# Editing an antibody against a Nonomuraea DUF4351 protein

The starting design is an antibody Fv, a pair of heavy and light variable domains, modelled against a largely helical patch of a DUF4351 domain-containing protein from Nonomuraea. Every structure and binding outcome here is computed, with no experimental measurement behind it.

Target sequence: MTSTDWPVYSPFAREHYGRGLDEGRAEGAAEEAARMLMLVLGARGFHVPEDMRARISSCADLAQLEGWATRAVTVQSLKELFDQSG

Starting design: VH: EVQLQQSGAELVRAGSSVKMSCKASGYSFTFFYMNWVKQRPGQGLEWIGYIRPRDGSIKYNEKFKGKTTLTVDKSSSTAYMQLRSLTSEDSAVYFCARFGNSGKSLNLAYWGQGTTLTVSS VL: DIQMTQTTSSLSASLGDRVTISCRASQDIDRYLNWYQQKPDGTVSLLIYYTNNLQSGVPSRFSGSGSGTDYSLTISNLEQEDIATYFCQQSDIFPFTFGGGTKLEIK

Computed backbone of the complex, before any changes:
């Protein structure tokens, strides 16, 4: 198995974020996912402290950001959002 | 390869200022925060603060607020730290360090080689 | 600020030994604890982040554990290249703070 020929990351990123994502750039996808996460948290009424904002903004792992975005819809606290007990 | 190349050693007089640099390569400079860390001889490490190159936003450790100024030059992928009103307490090795890309914690995954500052009276 | 304490400032061990370095936080840091290695030439590198996640390129003989206020770094099968000073650091609450370091020597 060669890591460069796996289609999961390039076509998946393009398919999930459309043509507006800088076509296959992982950092652009992560940046947009982080922006959306911050919007959801704000809409839920959370004030996101600077340390948590830095953590979200520093994350280049799209799967992690998508996991947080999913939880952001239902969590009762910001601590619950980042729960890594699994 | 992520590389952080820091400027050379400095010998400066008390009361003056110094500006040191950290040139980044091997990654998207504007995406990742740049941190600075102080190490006095024979002592531990102190976090000074960070700067986000994308928008210039800064977080200082309160201990270093007023002593330090963090800046970046996006066109040259270089971060700078200026120290003012130097005293012997400022003699130390200063590191730049970039956050890692994991969401599990903020951590200093990549370090420059350090810049030694000696403040003479 | 959260005070990080490494009570052992210097530790001597033999090649092949299993070594444990302790770190205590002044309050619960919820496993936001990182470990760094500083080689004798002054170079610093990340070993472990978020208590027990091994940084890419770090040998598997390094491991971390802990929760709450008490954390540790373990080096199994000590090698010559492990001569260094080890620092813990909390990343739960700004400002980030480091332990005072534990210098490891081979006897």
């Amino acid at each position: 198995m060669t890591s460069t020929d796996w289609p999961v990351y390039s076509p998946f990123a393009r398919e999930h974020y459309g043509r507006g994502l800088d076509e296959g750039r992982a950092e652009g996808a992560a940046e947009e996912a982080a922006r959306m996460l911050m919007l959801v948290l704000g809409a839920r009424g959370f004030h996101v402290p600077e340390d948590m904002r830095a953590r979200i903004s520093s994350c280049a792992d799209l799967a992690q950001l998508e996991g947080w975005a999913t939880r952001a819809v239902t969590v009762q606290s910001l601590k619950e959002l980042f729960d890594q007990s699994g | 390869e992520v590389q952080l190349q820091q400027s050379g050693a400095e010998l400066v007089r008390a009361g003056s200022s110094v500006k040191m640099s950290c040139k980044a390569s091997g990654y998207s400079f504007t995406f990742f925060y740049m941190n600075w860390v102080k190490q006095r001889p024979g002592q531990g490490l102190e976090w000074i603060g960070y700067i986000r190159p994308r928008d210039g936003s800064i977080k200082y450790n309160e201990k270093f607020k007023g002593k330090t100024t963090l800046t970046v030059d996006k066109s040259s992928s270089t971060a700078y730290m200026q120290l003012r009103s130097l005293t012997s307490e400022d003699s130390a090795v200063y590191f730049c360090a970039r956050f890692g890309n994991s969401g599990k914690s903020l951590n200093l995954a990549y370090w420059g080689q350090g810049t030694t500052l000696t403040v003479s009276s | 600020d959260i005070q990080m304490t490494q009570t052992t400032s210097s530790l001597s061990a033999s090649l092949g030994d299993r070594v444990t370095i302790s770190c205590r936080a002044s309050q619960d840091i919820d496993r936001y604890l990182n470990w760094y290695q500083q080689k004798p030439d002054g170079t610093v590198s990340l070993l472990i982040y978020y208590t027990n996640n091994l940084q890419s390129g770090v040998p598997s003989r390094f491991s971390g554990s802990g929760s709450g206020t008490d954390y540790s770094l373990t080096i199994s099968n000590l090698e010559q290249e492990d001569i260094a000073t080890y620092f813990c650091q909390q990343s739960d609450i700004f400002p980030f703070t480091f332990g005072g370091g534990t210098k490891l020597e081979i006897k």

Residues are numbered sequentially along each chain, without a standard antibody scheme.

The heavy chain supplies much of the interface. Heavy Phe31 lies against target Glu27, Glu31, Cys59 and Ala60, while heavy Tyr33, Tyr50 and Leu106 gather around target Ala54. Heavy Arg54 and Lys59 form salt bridges with target Glu31 and Glu50, respectively. Light Tyr32 meets target Arg55, and light Phe94 rests on target Glu50 and Asp51.

Each mutant is built from, and compared with, the best design so far, called the parent sequence.

## Heavy Leu106Glu

Is the heavy Leu106Glu mutant predicted to bind worse than the parent sequence?

Result: Yes, far worse. In CDR-H3, the leucine sits against target Ala54 and Arg55. With glutamate, the antibody has no reliable placement. Although an acid could pair with the arginine, burying a charge beside the alanine probably costs too much.

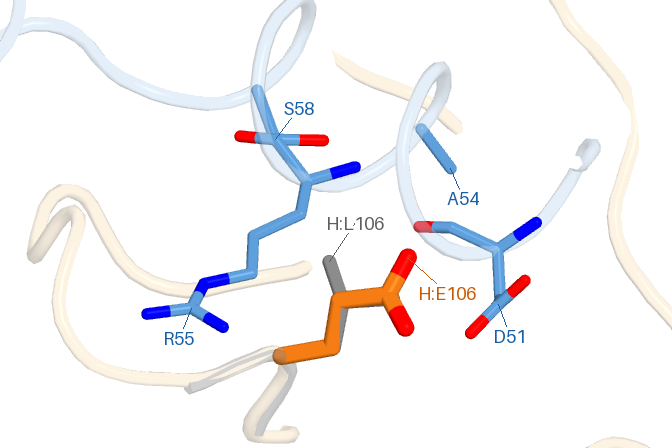
Heavy Leu106Glu overlaid on the parent pose, with the old side chain gray, the new one orange, and target Asp51, Ala54, Arg55 and Ser58 blue. Each close-up shows one of several predicted models, with close polar atoms joined by dashes; the text goes by what most predictions agree on, which may be fewer bonds.

## Heavy Tyr33Ser

Does heavy Tyr33Ser show enhanced predicted affinity over the parent sequence?

Result: No, greatly diminished. This CDR-H1 tyrosine covers target Ala54 and Ser57, and the serine mutant cannot be positioned with confidence. Serine keeps a hydroxyl but lacks the ring, suggesting that the ring's reach and surface matter.

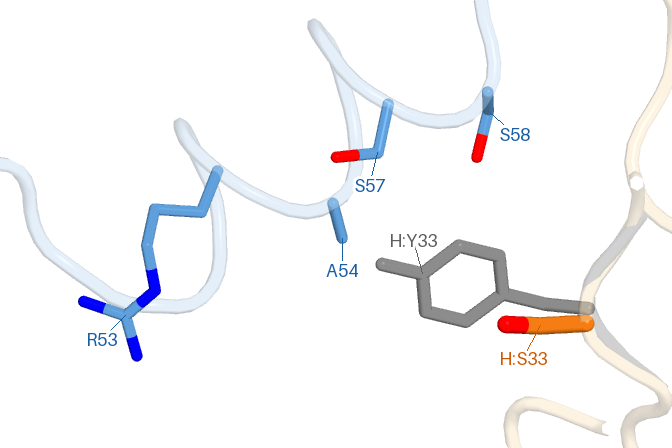
Heavy Tyr33Ser overlaid on the parent pose, near target Ala54 and Ser57.

## Heavy Phe99Trp

Heavy Phe99Trp: keep or toss, binding-wise?

Result: Toss; predicted binding worsens sharply. The CDR-H3 phenylalanine only grazes target Ser58, yet tryptophan leaves the binding arrangement uncertain. So faint a contact explains little, though the larger ring may crowd the antibody's own loops.

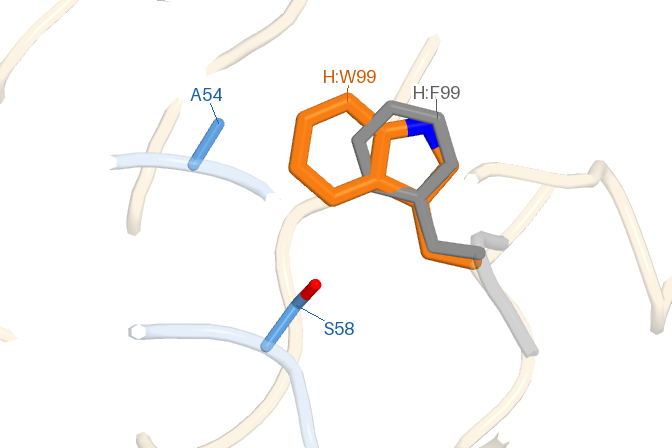
Heavy Phe99Trp with target Ala54 and Ser58.

## Heavy Ser102Asp

Is heavy Ser102Asp expected to bind less well than the parent sequence?

Result: Yes, worse. Neither residue holds a steady target contact from this CDR-H3 position, but light Phe94 loses its packing against target Glu50. The effect appears indirect, perhaps reflecting a changed loop shape or extra negative charge near an acid-rich site.

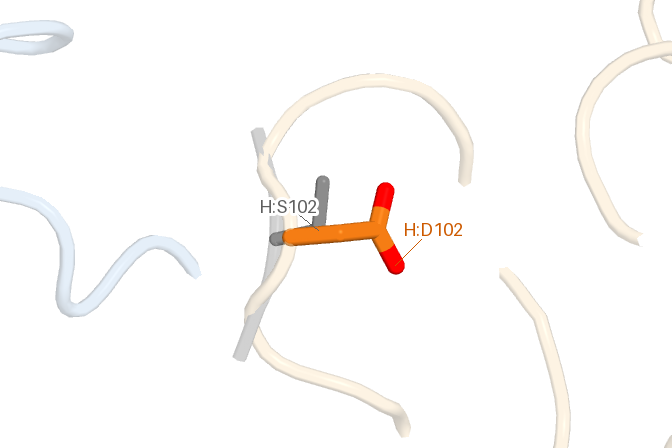
Heavy Ser102Asp, with no target residue near enough to show.

## Light Tyr32Trp

Does light Tyr32Trp enhance modelled affinity over the parent sequence?

Result: No, it falls steeply. The CDR-L1 tyrosine both lies against target Arg55 and hydrogen-bonds to it. No convincing complex emerges with tryptophan, which is bulkier and has no hydroxyl. An aromatic ring alone seems insufficient here.

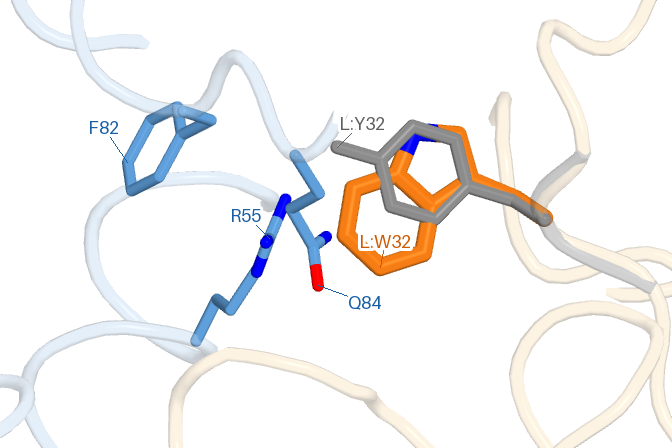
Light Tyr32Trp overlaid on the parent pose, near target Arg55, Phe82 and Gln84.

## Heavy Phe31Trp

Heavy Phe31Trp: keep or toss?

Result: Toss; computed binding is much worse. The CDR-H1 phenylalanine spans target Glu27 and Glu31 on a helix and Cys59 and Ala60 in a loop. Tryptophan retains only the contact with target Glu31, suggesting that its larger ring fits poorly between these segments.

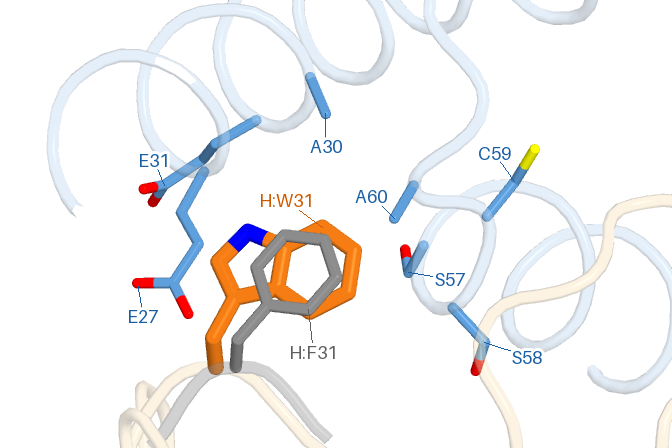
Heavy Phe31Trp with target Glu27, Glu31, Cys59 and Ala60.

## Heavy Tyr33Gln

Is heavy Tyr33Gln a weaker predicted binder than the parent sequence?

Result: Yes, much weaker. Without the tyrosine against target Ala54 and Ser57, the antibody again lacks a dependable pose. Glutamine reaches farther than serine, but a flexible polar chain apparently cannot stand in for a broad, flat ring.

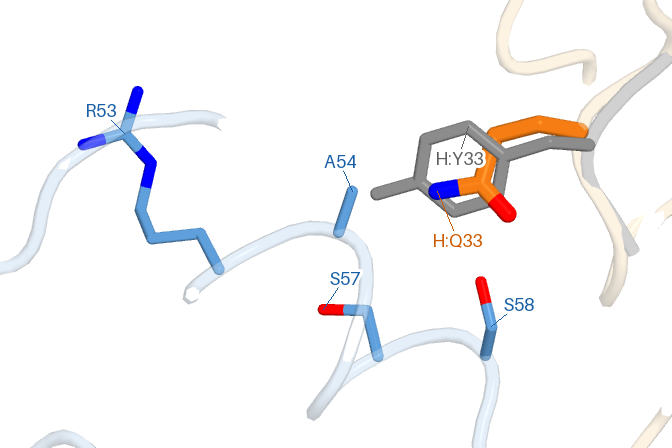
Heavy Tyr33Gln overlaid on the parent pose, near target Ala54 and Ser57.

## Heavy Phe31Asp

Does heavy Phe31Asp raise predicted affinity above that of the parent sequence?

Result: No, it drops far below, and the mutant's placement is unresolved. Aspartate removes the ring and puts a negative charge where phenylalanine meets target Glu27 and Glu31. Lost packing and charge repulsion are both plausible causes.

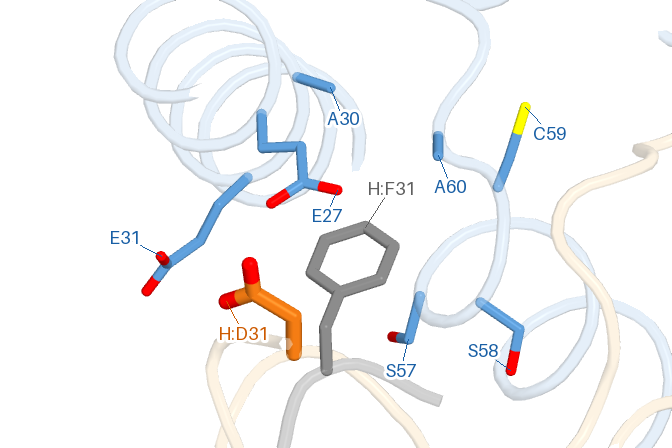
Heavy Phe31Asp with target Glu27, Glu31, Cys59 and Ala60.

## Heavy Lys59Tyr

Heavy Lys59Tyr: keep or toss, as far as binding goes?

Result: Keep; predicted binding improves, and this mutant becomes the parent sequence. The CDR-H2 lysine packs against target Glu50 and forms a salt bridge with it, whereas tyrosine preserves only the packing. The salt bridge from light Asp30 to target Lys79 also disappears.

These contacts do not explain the gain. Possibly a rigid ring offers a better packing surface, while exposed salt bridges, which compete with water, contribute little.

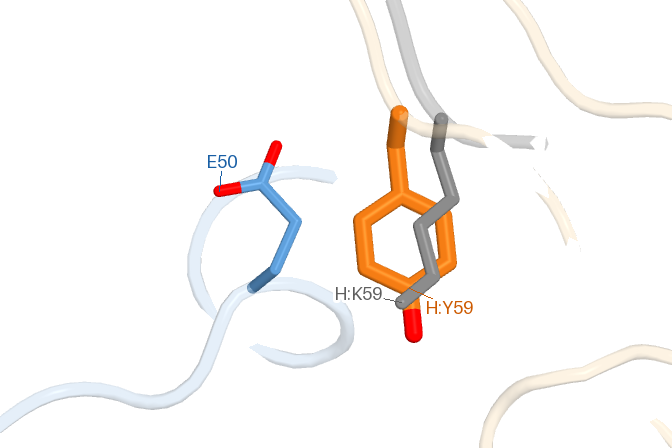
Heavy Lys59Tyr with target Glu50.

## Light Phe94Tyr

Is light Phe94Tyr modelled to bind worse than the parent sequence?

Result: Yes, far worse. Both rings rest on target Glu50 and Asp51 from CDR-L3, but the mutant loses a backbone hydrogen bond to Asp51 that the current parent makes. The hydrogen bond from heavy Ser28 to target Glu27 goes too. Accommodating the added hydroxyl may shift how the antibody sits.

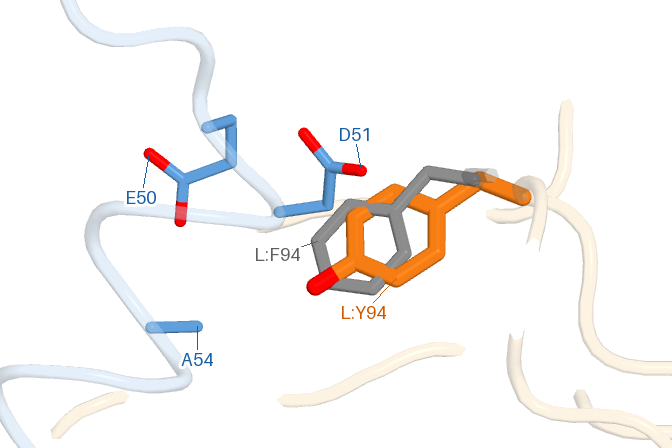
Light Phe94Tyr with target Glu50, Asp51 and Ala54.

## Heavy Tyr33Asp

Does heavy Tyr33Asp show higher computed affinity than the parent sequence?

Result: No, diminished. Aspartate gives up the tyrosine's packing on target Ala54 and Ser57 and makes no lasting contact of its own. Heavy Phe99 settles against target Ser58, but heavy Arg52 comes close to the like-charged target Arg53. As with serine and glutamine, the missing ring is a likely problem.

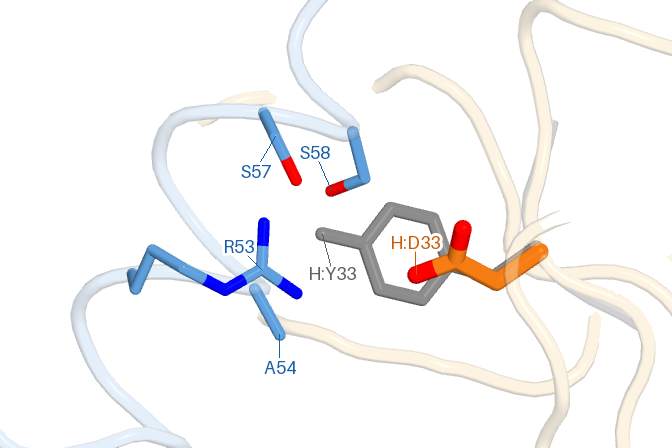
Heavy Tyr33Asp with target Arg53, Ala54, Ser57 and Ser58.

## Heavy Arg54Asn

Heavy Arg54Asn: keep or toss?

Result: Either; predicted binding is about the same, and the parent sequence retains arginine. The CDR-H2 salt bridge with target Glu31 gives way to a glancing touch, while heavy Tyr33 gains packing on target Ser58. The bridge may be worth little, or the new packing may offset its loss.

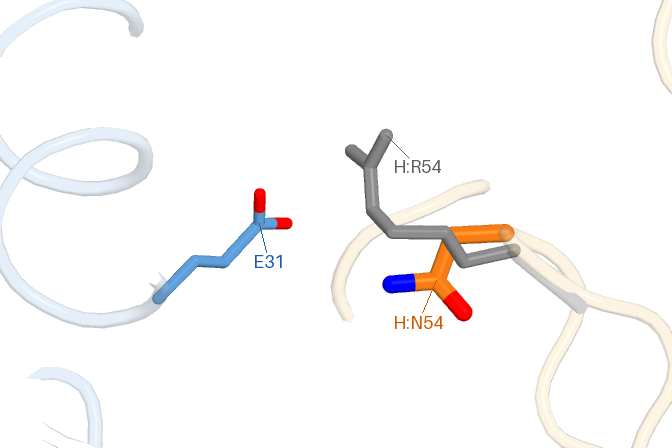
Heavy Arg54Asn with target Glu31.

## Heavy Tyr59Pro

Is heavy Tyr59Pro predicted to bind worse than the parent sequence?

Result: Yes, worse. Proline still touches target Glu50, as lysine and tyrosine do, so that contact alone cannot account for their order. Proline offers less surface and restricts the backbone, either of which could matter.

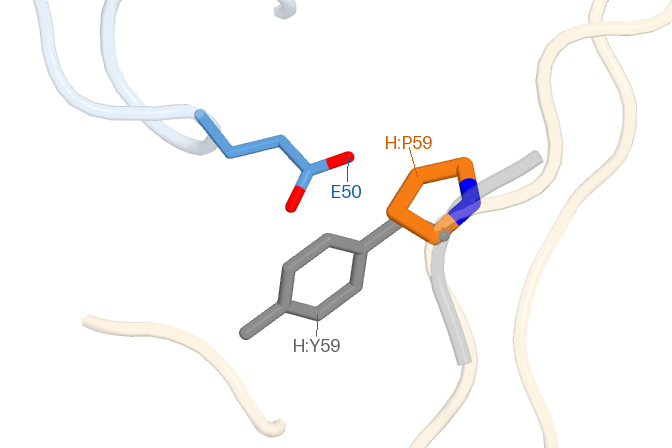
Heavy Tyr59Pro with target Glu50.

## Light Phe94Arg

Does light Phe94Arg enhance expected affinity over the parent sequence?

Result: No, it is greatly diminished. Arginine looks like a natural partner for target Glu50 and Asp51, yet it yields no trustworthy pose in place of phenylalanine's packing and backbone hydrogen bond. Together with the tyrosine result, this suggests that exact fit outweighs opposite charge here.

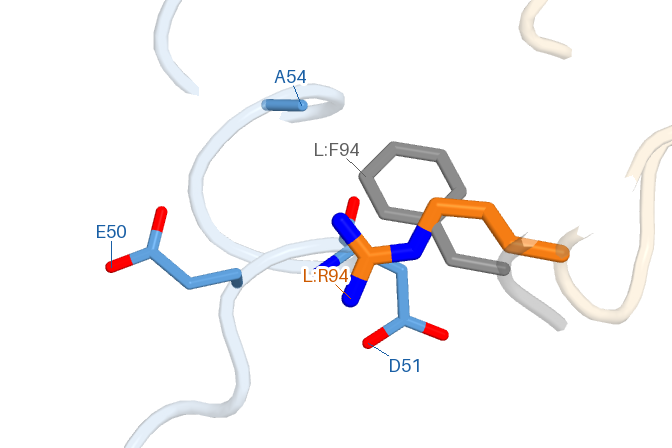
Light Phe94Arg with target Glu50, Asp51 and Ala54.

## Heavy Asn101Gly

Heavy Asn101Gly: keep or toss, binding-wise?

Result: Keep; modelled binding improves, and the edit joins heavy Lys59Tyr in the parent sequence. Glycine loses asparagine's packing on target Ala60 but preserves the hydrogen bond between their backbones.

Elsewhere, heavy Phe32 now packs against target Ala60, heavy Tyr33 reaches target Ser58, and light Asp92 gains a backbone hydrogen bond with target Arg55. Removing this CDR-H3 side chain may let the surrounding loops settle closer.

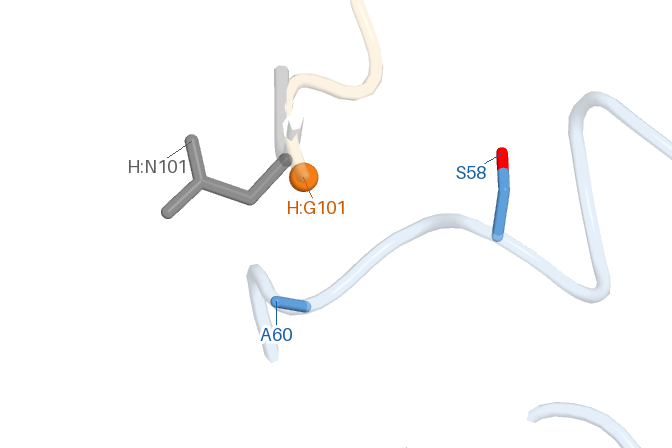
Heavy Asn101Gly with target Ser58 and Ala60.

## Heavy Phe32Asp

Is heavy Phe32Asp a poorer predicted binder than the parent sequence?

Result: Yes, poorer. The CDR-H1 ring's new contact with target Ala60 disappears, and aspartate merely brushes target Ser58. Heavy Phe31 also loses target Cys59, although heavy Arg54 gains packing on target Glu31. This target loop seems to prefer a nonpolar neighbor.

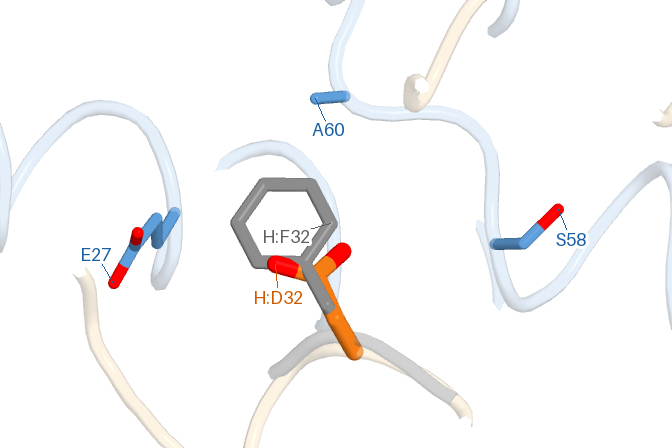
Heavy Phe32Asp with target Glu27, Ser58 and Ala60.

## Light Phe96Ala

Does light Phe96Ala show enhanced predicted affinity over the parent sequence?

Result: No, comparable, so phenylalanine stays. Neither side chain consistently touches the target from this CDR-L3 position, which may be why removing an entire ring is tolerated.

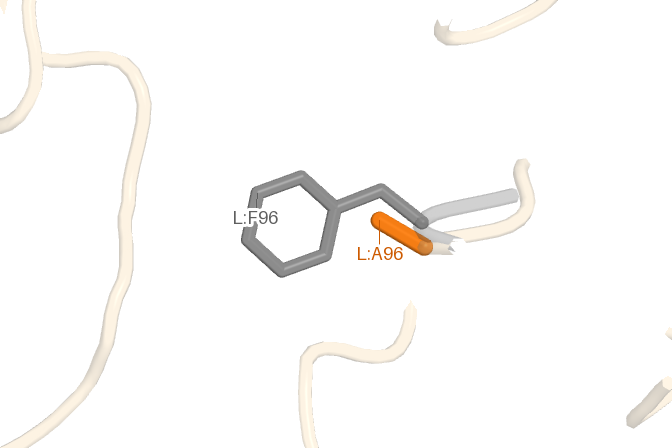
Light Phe96Ala, with no target residue near enough to show.

## Light Tyr50Phe

Light Tyr50Phe: keep or toss?

Result: Either; computed binding is essentially unaffected, and tyrosine stays. Both rings lie against target Gln84 from CDR-L2. They differ only by a hydroxyl, which appears to add little here.

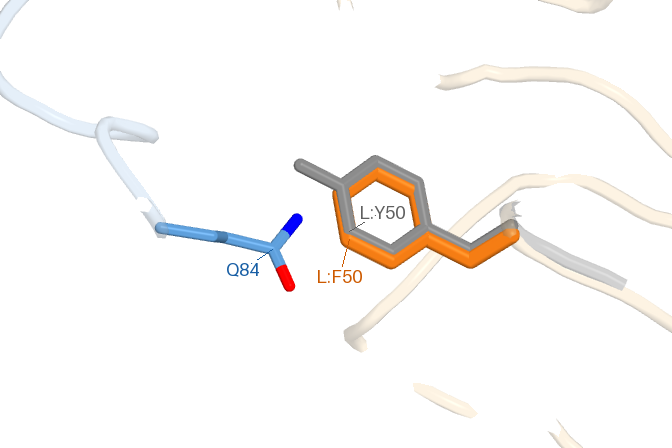
Light Tyr50Phe with target Gln84.

## The final design: heavy Lys59Tyr/Asn101Gly

The best design carries heavy Lys59Tyr/Asn101Gly. It is predicted to bind far better than the starting design, and its interface is modelled with confidence.

Final sequence: VH: EVQLQQSGAELVRAGSSVKMSCKASGYSFTFFYMNWVKQRPGQGLEWIGYIRPRDGSIYYNEKFKGKTTLTVDKSSSTAYMQLRSLTSEDSAVYFCARFGGSGKSLNLAYWGQGTTLTVSS VL: DIQMTQTTSSLSASLGDRVTISCRASQDIDRYLNWYQQKPDGTVSLLIYYTNNLQSGVPSRFSGSGSGTDYSLTISNLEQEDIATYFCQQSDIFPFTFGGGTKLEIK

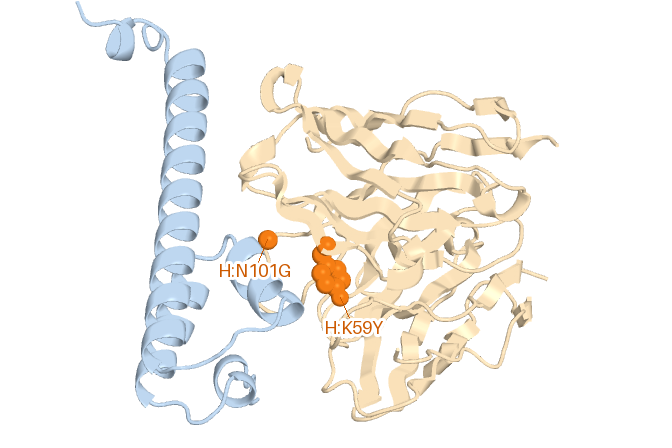
The final complex, with the target pale blue, the antibody pale orange, and heavy Lys59Tyr/Asn101Gly marked by orange spheres.

## What this target wants from a binder

The predictions favor closely fitted aromatic and nonpolar side chains, despite the site's many charges. On the heavy chain, that means Phe31 between target Glu27, Glu31 and the loop at Cys59 and Ala60; Phe32 on target Ala60; Tyr33 over target Ser57 and Ser58; and Leu106 against target Ala54 and Arg55. On the light chain, it means Tyr32 packing and hydrogen-bonding with target Arg55, and Phe94 against target Glu50, Asp51 and Ala54.

They also favor tyrosine at heavy position 59, beside target Glu50, and glycine at heavy position 101, where the backbone supplies the hydrogen bond to target Ala60. There is some freedom at heavy position 54 and light positions 50 and 96, each of which tolerates the one replacement tried.

The predictions argue against acidic residues at heavy positions 31, 32, 33, 102 and 106, smaller polar replacements for heavy Tyr33, and proline at heavy position 59. They also disfavor tryptophan at heavy positions 31 and 99 or light position 32, and tyrosine or arginine at light position 94. Where a ring already fits, even one added hydroxyl can carry a large predicted cost.